The target is a signal transduction histidine kinase dimerisation/phosphoacceptor domain-containing protein from Candidatus Colwellbacteria.

Target sequence: MENPGEGQEDHLRVLKHNLKTPLTVVKGYLSFWKNDSNLRFPPKKQKEFVMKALENAEKLEELINTTFEEIMKDYEKKENKVI

Starting nanobody, numbered sequentially: QVQLQESGGGLVQAGGSLRLSCAASGTILSSYNAGWYRQAPGKEREFVATIIGDDATAYADSVKGRFTISRDNAKNTVYLQMNSLKPEDTAVYYCAVVGYSSDDDLYWGQGTQVTVSS

Co-folded model of the target and the binder:
């Protein structure tokens, strides 16, 4: 009934990866503006990149909120078991 | 010292195919956005394709459906598969990488010539 340590460590590694994936995409699209004078994207492509960065920031926000709710539920379960 | 080396260019007849490779040294390519750009004589350098992370891709409208960007992290290499080539695709093709952090810089390869004959 107890799965401490190994299951939780693997879960945390998967969560870290899942959070980093949309973060990498946000940083990736935004990084083009560091050197935009040398890259010269058309205006429509620039807007596309900004929108893709925003979409992935929203995905990251959703993952953070969902992860926090899961952690809080697990914390409440452990408090009830002690009683 | 990031260094990029393009290869795979050459002369090809219209309708043909080429695959460009960009091998990196001095860094791990998975830490960068990778992309292909091209410059025809008398024109400004233009965007062709980019890959961000594992599979987020974007293409110039003129190459959509004909060109495919990919990366092989084990070989530290990014590719551009070019199919259905047209004379208008004639240019020097450059590999470029942009780091994900605010401190990273833009790095360019030396370029490889692609010439598409009619």
């Amino acid at each position: 009934m107890e799965n401490p340590g190994e299951g939780q460590e693997d879960h945390l590694r998967v969560l870290k990866h899942n959070l980093k994936t949309p973060l990498t995409v946000v940083k990736g699209y935004l990084s083009f503006w560091k050197n935009d004078s040398n890259l010269r994207f058309p205006p429509k492509k620039q807007k596309e990149f900004v929108m893709k960065a925003l979409e992935n920031a929203e995905k990251l926000e959703e993952l953070i909120n969902t992860t926090f709710e899961e952690i809080m539920k697990d914390y409440e379960k452990k408090e009830n078991k002690v009683i | 010292q990031v260094q990029l080396q393009e290869s795979g260019g050459g002369l090809v007849q219209a309708g043909g195919s080429l695959r460009l490779s960009c091998a990196a040294s001095g860094t791990i390519l998975s830490s960068y956005n990778a992309g292909w750009y091209r410059q025809a004589p008398g024109k400004e350098r233009e965007f062709v394709a980019t890959i961000i992370g594992d599979d987020a891709t974007a293409y110039a409208d003129s190459v959509k459906g004909r060109f495919t960007i990919s990366r092989d992290n084990a070989k530290n290499t990014v590719y551009l598969q070019m199919n259905s080539l047209k004379p208008e695709d004639t240019a020097v093709y450059y590999c470029a990488v942009v780091g994900y952090s605010s401190d990273d810089d833009l790095y360019w390869g030396q370029g490889t010539q692609v010439t598409v004959s009619s």

All structures and outcomes here are computed predictions, untested by experiment.

## Design 1

Problem: In the binder, T50 rests against target F32, the Y59 backbone hydrogen-bonds to target K45, and D105 grazes target K34 and N35. Would T50E/Y59G/D105R improve predicted binding?

Solution: No, it is a large setback, with no reliable pose. Burying a charge beside target F32 may be costly, and glycine may loosen CDR2. The starting nanobody remains the parent sequence.

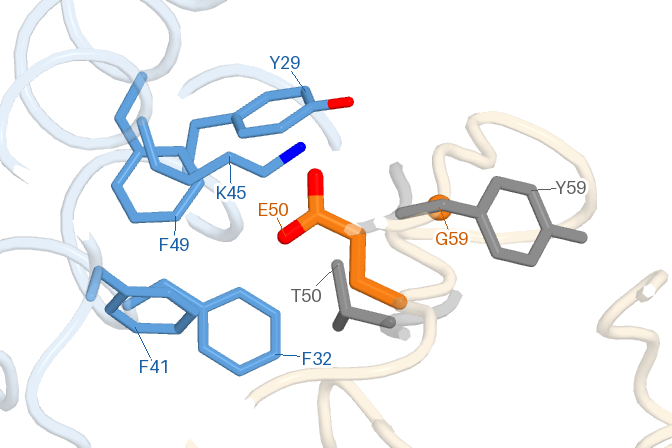
T50E and Y59G near target F32 and K45, with old side chains gray, new ones orange and target residues blue. These views use one predicted model apiece and draw its polar contacts as dashes; some don't hold up in repeat predictions, and the text doesn't count them.

## Design 2

Problem: Binder G53 brushes target T24, Y100 lies against target T24, K27 and G28, and the S101 backbone hydrogen-bonds to target K34. How would G53Q/Y100Q/S101Y fare?

Solution: Likely worse than the parent sequence, which stays. The pose is uncertain, but glutamine may cover this stretch of target helix less well than tyrosine.

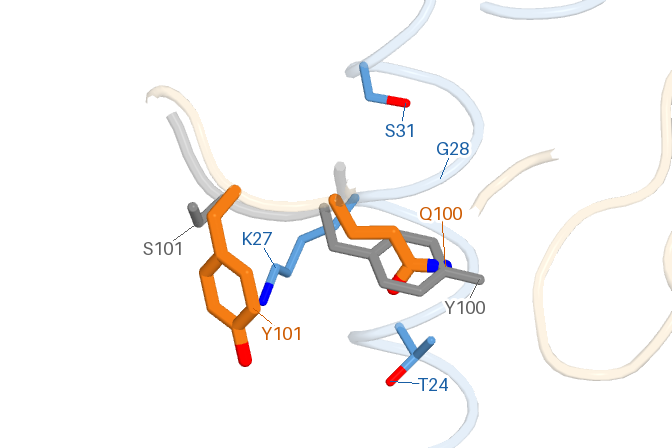
Y100Q and S101Y near target T24, K27 and G28.

## Design 3

Problem: Binder A58 touches target F49, the Y59 backbone bonds to target K45, and Y100 covers target T24, K27 and G28. Does A58S/Y59E/Y100R push predicted affinity up or down?

Solution: Up, and this becomes the parent sequence. S58 keeps the contact with target F49 and adds hydrogen bonds to target K45 and E48, while E59 and R100 preserve their predecessors' contacts. Elsewhere, binder Y37 and S102 gain hydrogen bonds, and binder K64 no longer sits near the like charge of target K45. A small hydroxyl plausibly suits this charged patch, though no mutation is tested alone.

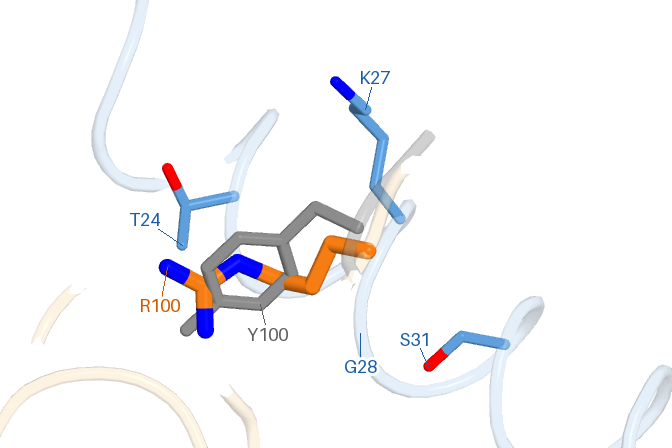
Y100R beside target T24, K27 and G28.

## Design 4

Problem: Binder I52 sits against target G28, Y29 and F32, V98 touches target F32, and D105 has no lasting contact. Would I52V/V98N/D105K lose grip on the target?

Solution: No, its predicted grip tightens, and all three mutations carry forward. V52 keeps the old contacts and adds target V25. N98 still touches target F32 and hydrogen-bonds to target S31, while K105 stays free. Binder A56 now meets target Y29, although binder Y37 loses its hydrogen bond. The smaller valine may let CDR2 settle closer, with asparagine supplying a polar partner nearby.

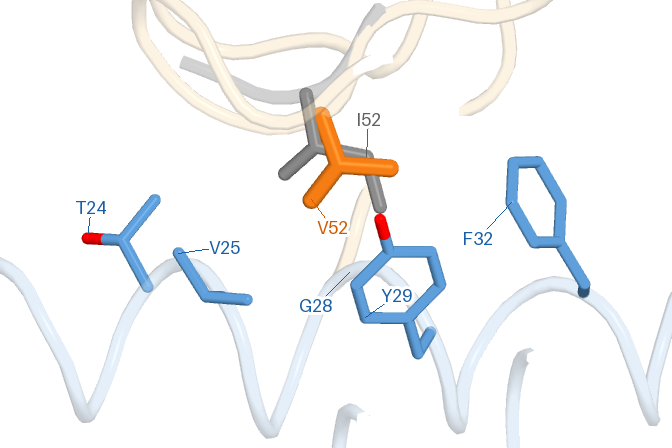
I52V among target V25, G28, Y29 and F32.

## Design 5

Problem: Binder N33 hydrogen-bonds to target G28 and S31, S58 bonds to target K45 and E48, and L106 leans on target N38 and L39. Would swapping in N33L/S58E/L106N improve on the parent sequence?

Solution: No, a severe setback is predicted, without a dependable pose. Leucine cannot make asparagine's side-chain hydrogen bonds, E58 may repel target E48, and N106 probably suits the nonpolar target L39 poorly.

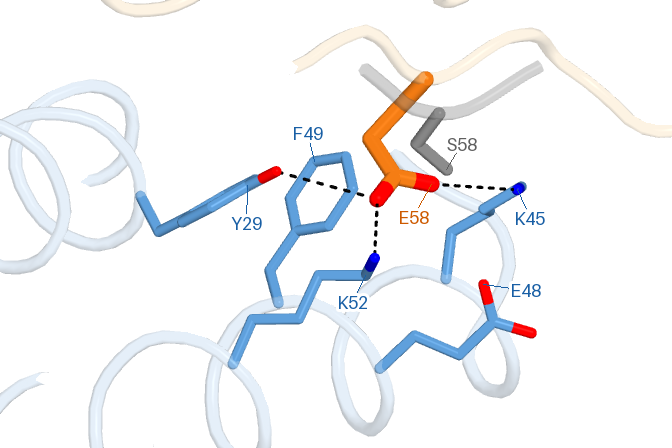
S58E near target K45, E48 and F49.

## Design 6

Problem: Binder D54 has no stable contact, the E59 backbone bonds to target K45, and R100 lies along target T24, K27 and G28. How would D54G/E59Y/R100Y compare with the parent sequence?

Solution: Likely worse. G54 stays free and Y59 keeps the backbone bond, but Y100 misses target K27, and binder F47 loses target P42. Restoring both tyrosines may undo part of the gain in design 3, though added flexibility from glycine could also matter.

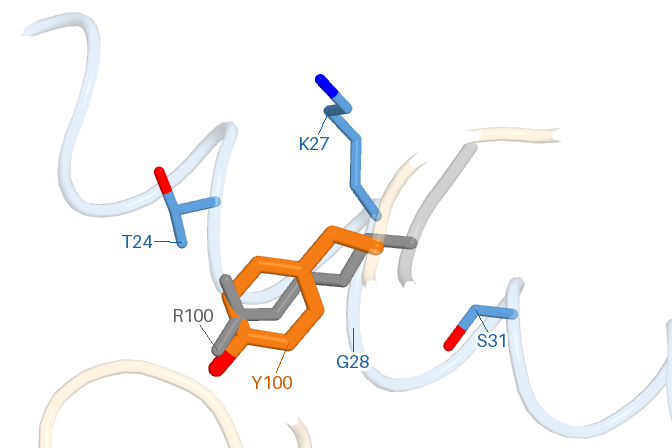
R100Y beside target T24, K27 and G28.

## Design 7

Problem: Binder N33 and N98 both touch target F32 and hydrogen-bond to target S31. N33 also bonds to target G28, and the T57 backbone to target K52. Which way does N33P/T57V/N98Y move predicted affinity?

Solution: Down. P33 still packs, V57 keeps the backbone bond, and Y98 meets target F32 and L39, but both asparagines' hydrogen bonds vanish. Binder R100 also loses target T24 and K27. The added aromatic contact apparently cannot repay these losses.

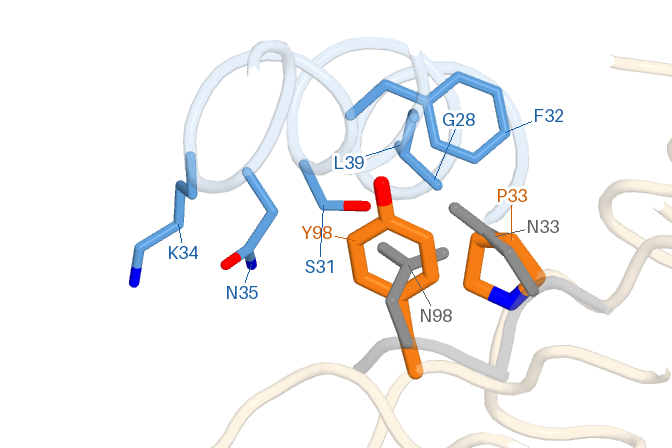
N98Y and N33P around target G28, S31, F32 and L39.

## Design 8

Problem: Binder S58 bonds to target K45 and E48, the E59 backbone also holds target K45, and D103 skims target K34. Would S58R/E59D/D103S lose grip?

Solution: Yes, its modelled grip loosens greatly, and no convincing pose emerges. Arginine may crowd the serine's site and repel target K45.

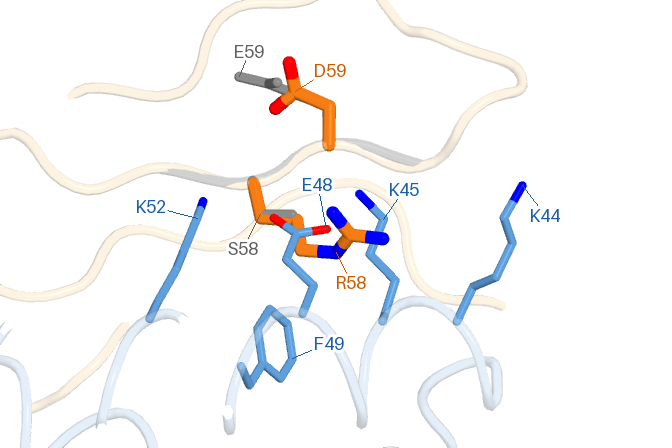
S58R and E59D, laid onto the earlier design's pose, near target K45, E48 and F49.

## Design 9

Problem: Binder V52 nestles among target V25, G28, Y29 and F32, the E59 backbone bonds to target K45, and G99 grazes target S31 and K34. Would V52R/E59Q/G99L be an improvement?

Solution: No, it is a major predicted setback, with the binder's placement unresolved. A long, charged arginine probably fits badly on valine's largely nonpolar patch.

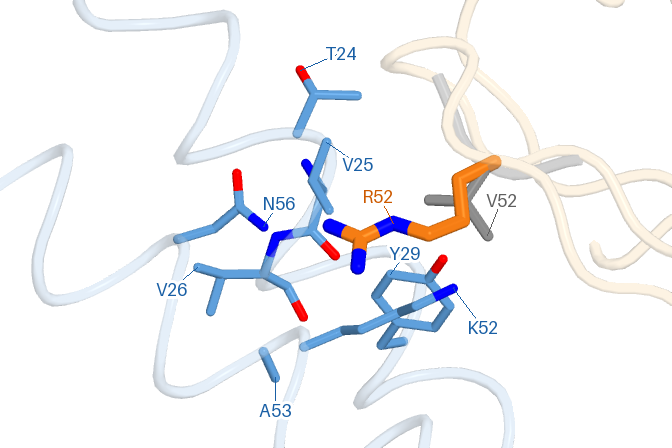
V52R, laid onto the earlier design's pose, near target V25 and Y29.

## Design 10

Problem: Binder S58 contacts target K45, E48 and F49, N98 contacts target S31 and F32, and L106 contacts target N38 and L39. How would a binder carrying S58Y/N98D/L106A fare?

Solution: Likely far worse than the parent sequence. Without a trustworthy pose the reasons are tentative: tyrosine may be too bulky, aspartate may bury a charge, and alanine may fall short of target L39.

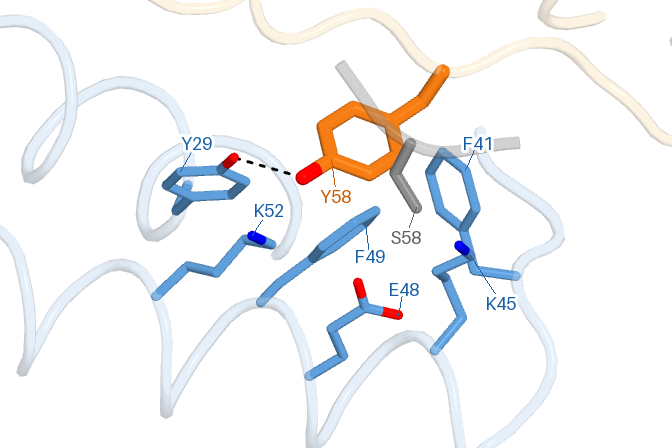
S58Y near target K45, E48 and F49.

## Design 11

Problem: Binder V52 touches target V25, G28, Y29 and F32, G99 brushes target S31 and K34, and R100 covers target T24, K27 and G28. Does V52A/G99S/R100Q raise or lower predicted affinity?

Solution: It lowers it sharply, leaving no clear pose. Shortening both V52 and R100 plausibly removes too much packing around target G28.

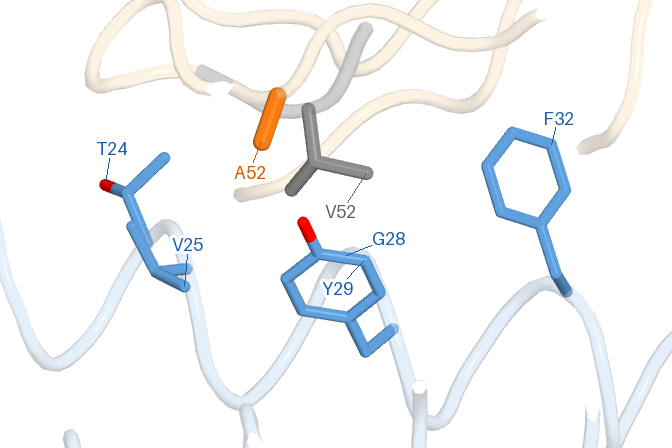
V52A among target V25, G28, Y29 and F32.

## Design 12

Problem: Binder S58 bonds to target K45 and E48, G99 lightly touches target S31 and K34, and the S101 backbone bonds to target K34. Would S58Q/G99L/S101Q weaken the binder's hold?

Solution: Yes, its predicted hold is far weaker. Q58 touches target Y29 and F49 and bonds to target K45, but loses target E48. L99 and Q101 make no lasting contact. The larger side chains may displace the loops, and new contacts, including a salt bridge from binder D104 to target K34, do not compensate.

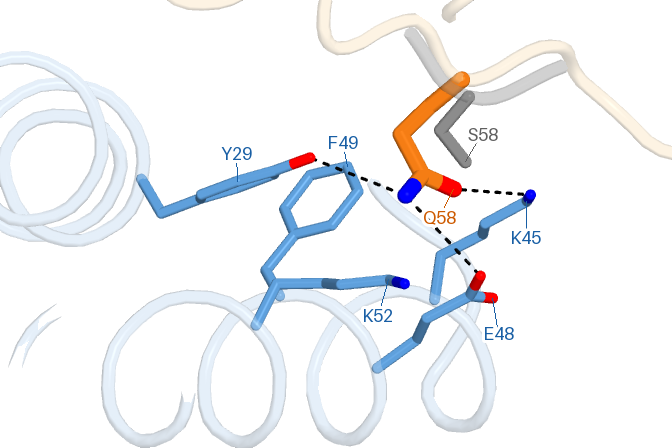
S58Q near target Y29, K45, E48 and F49.

## Design 13

Problem: Binder D54 has no steady partner, A56 rests on target V25 and Y29, and S102 skims target K34. Would replacing the parent sequence with D54E/A56S/S102R improve predicted binding?

Solution: Yes, and it becomes the new parent sequence. S56 both touches and hydrogen-bonds to target Y29, while E54 stays free and R102 only grazes target K34. The new hydroxyl is the most visible explanation, although the other mutations may contribute.

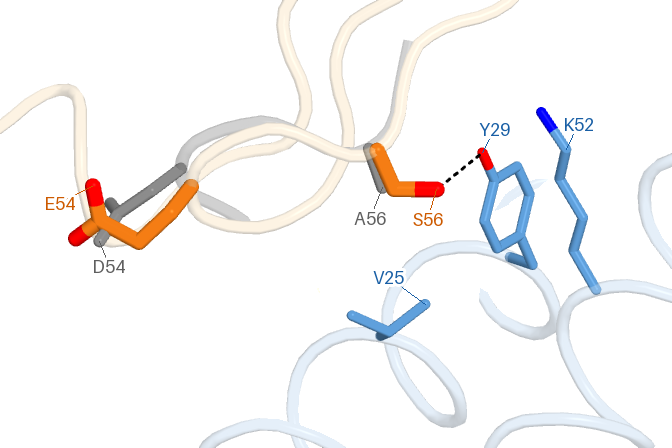
A56S and D54E near target V25, Y29 and K52.

## Design 14

Problem: Binder V52 contacts target V25, G28, Y29 and F32, S58 contacts target K45, E48 and F49, and the E59 backbone bonds to target K45. How would V52M/S58W/E59Y fare?

Solution: Likely far worse than the parent sequence, and it cannot be placed reliably. Methionine and tryptophan may overfill sites where CDR2 lies close to the target helices.

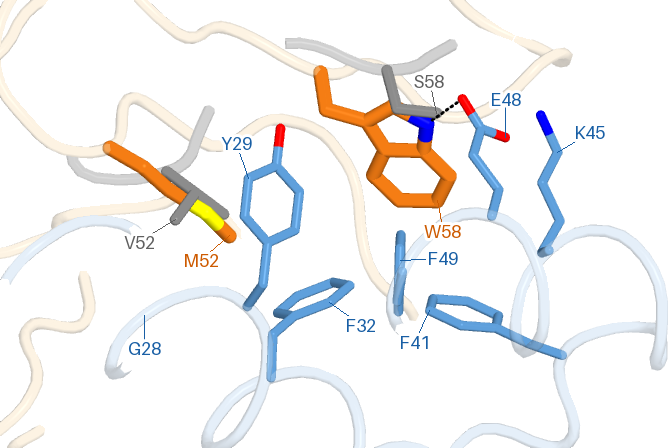
S58W and V52M near target Y29, F32, K45 and F49.

## Design 15

Problem: Binder N33 hydrogen-bonds to target G28 and S31, V52 sits on the adjoining nonpolar patch, and G53 brushes target T24. Does N33F/V52L/G53S push predicted affinity up or down?

Solution: Far down, with no settled pose. Phenylalanine gives up the side-chain hydrogen bonds, and leucine, which branches farther from the backbone than valine or isoleucine, may be the wrong shape.

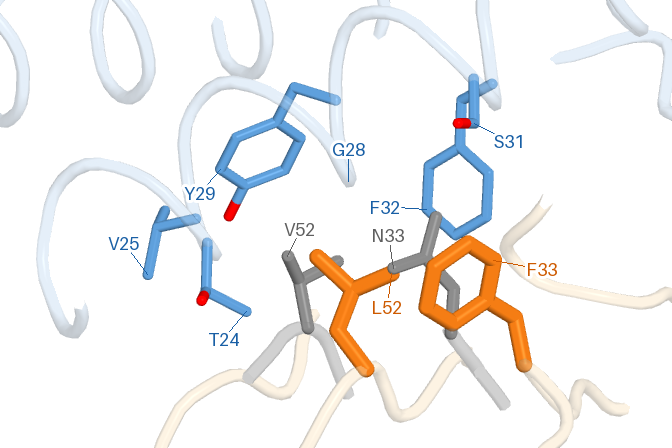
V52L and N33F around target G28, Y29, S31 and F32.

## Design 16

Problem: Binder V52 meets target V25, G28, Y29 and F32, the E59 backbone bonds to target K45, and L106 meets target N35, N38 and L39. Would V52N/E59K/L106N lose grip?

Solution: Yes, its expected grip is much looser and its pose doubtful. The asparagines probably spoil two hydrophobic contacts, and K59 may repel target K45.

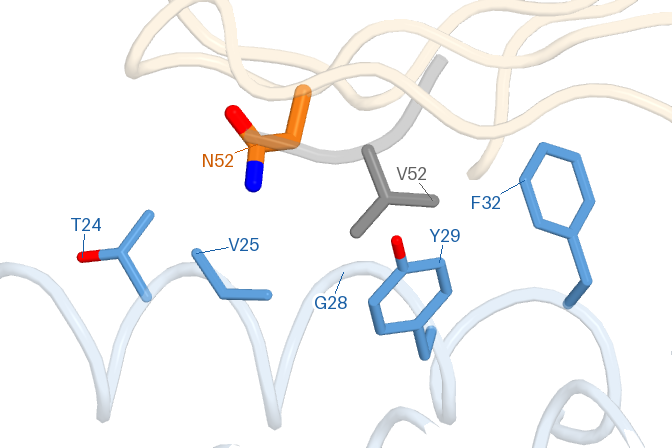
V52N among target V25, G28, Y29 and F32.

## Design 17

Problem: Binder T50 touches target F32 and F49, V52 lies against target V25, G28, Y29 and F32, and the T57 backbone bonds to target K52. Would T50I/V52Y/T57S improve on the parent sequence?

Solution: No, the prediction is a large setback with no credible pose. Even beside the target's aromatic rings, there may be too little room for bigger hydrophobic side chains.

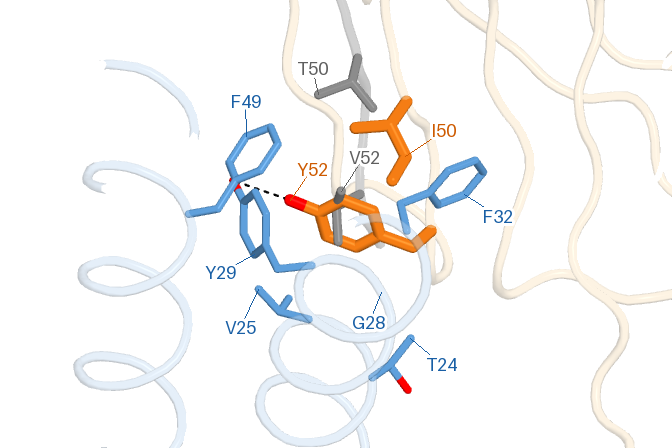
V52Y and T50I near target Y29, F32 and F49.

## Design 18

Problem: Binder T50 rests on target F32 and F49, S56 hydrogen-bonds to target Y29, and S58 to target K45 and E48. How would T50N/S56A/S58Y fare?

Solution: Likely far worse than the parent sequence, with an uncertain pose. Earlier parent sequences tolerate A56, so suspicion falls mainly on poorer packing by N50 and crowding by Y58.

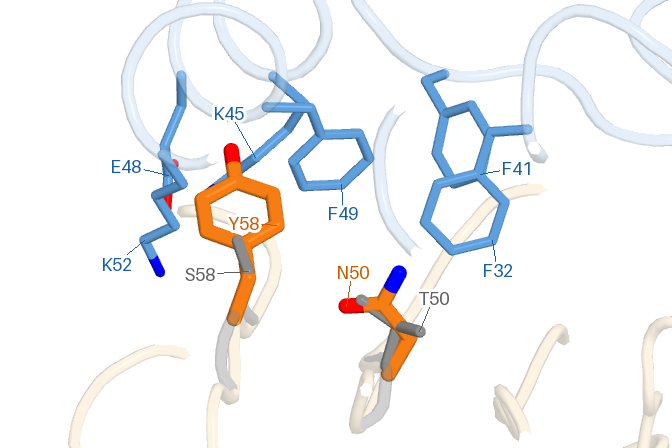
S58Y and T50N, laid onto the earlier design's pose, near target F32, K45, E48 and F49.

## What the predictions favor

The best overall is design 13, predicted to bind far better than the start, with a moderately confident interface. It carries I52V/D54E/A56S/A58S/Y59E/V98N/Y100R/S102R/D105K.

Final sequence: QVQLQESGGGLVQAGGSLRLSCAASGTILSSYNAGWYRQAPGKEREFVATIVGEDSTSEADSVKGRFTISRDNAKNTVYLQMNSLKPEDTAVYYCAVNGRSRDDKLYWGQGTQVTVSS

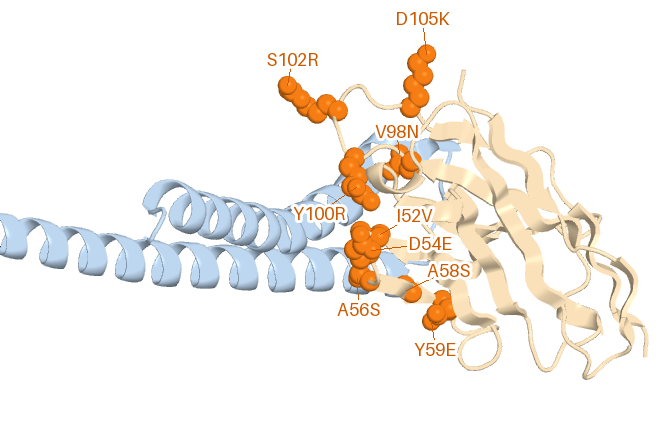
The final complex, with the target pale blue, the binder pale orange and side chains that differ from the start as orange spheres.

Because mutations always come in groups, preferences at single positions are inferences. The predictions favor a compact CDR2. Binder T50 and V52 supply small, branched side chains around target F32, while S56 and S58 offer small hydroxyls to target Y29 and to target K45 and E48, respectively. Binder N33 and N98 provide short, neutral hydrogen-bonding partners for target S31, and the long R100 lies along target T24, K27 and G28.

Binder Y37, F47, L106 and W108 form a hydrophobic surface against the target loop from L39 to P42, although only L106 is varied here. Backbone hydrogen bonds from CDR2 and CDR3 hold target K34, K45 and K52.

The predictions argue against anything larger than serine at binder position 58, and against polar, elongated, bulky or undersized residues at 52, where even leucine appears in a losing design. They also favor leaving binder N33, T50, G99 and L106 as they are.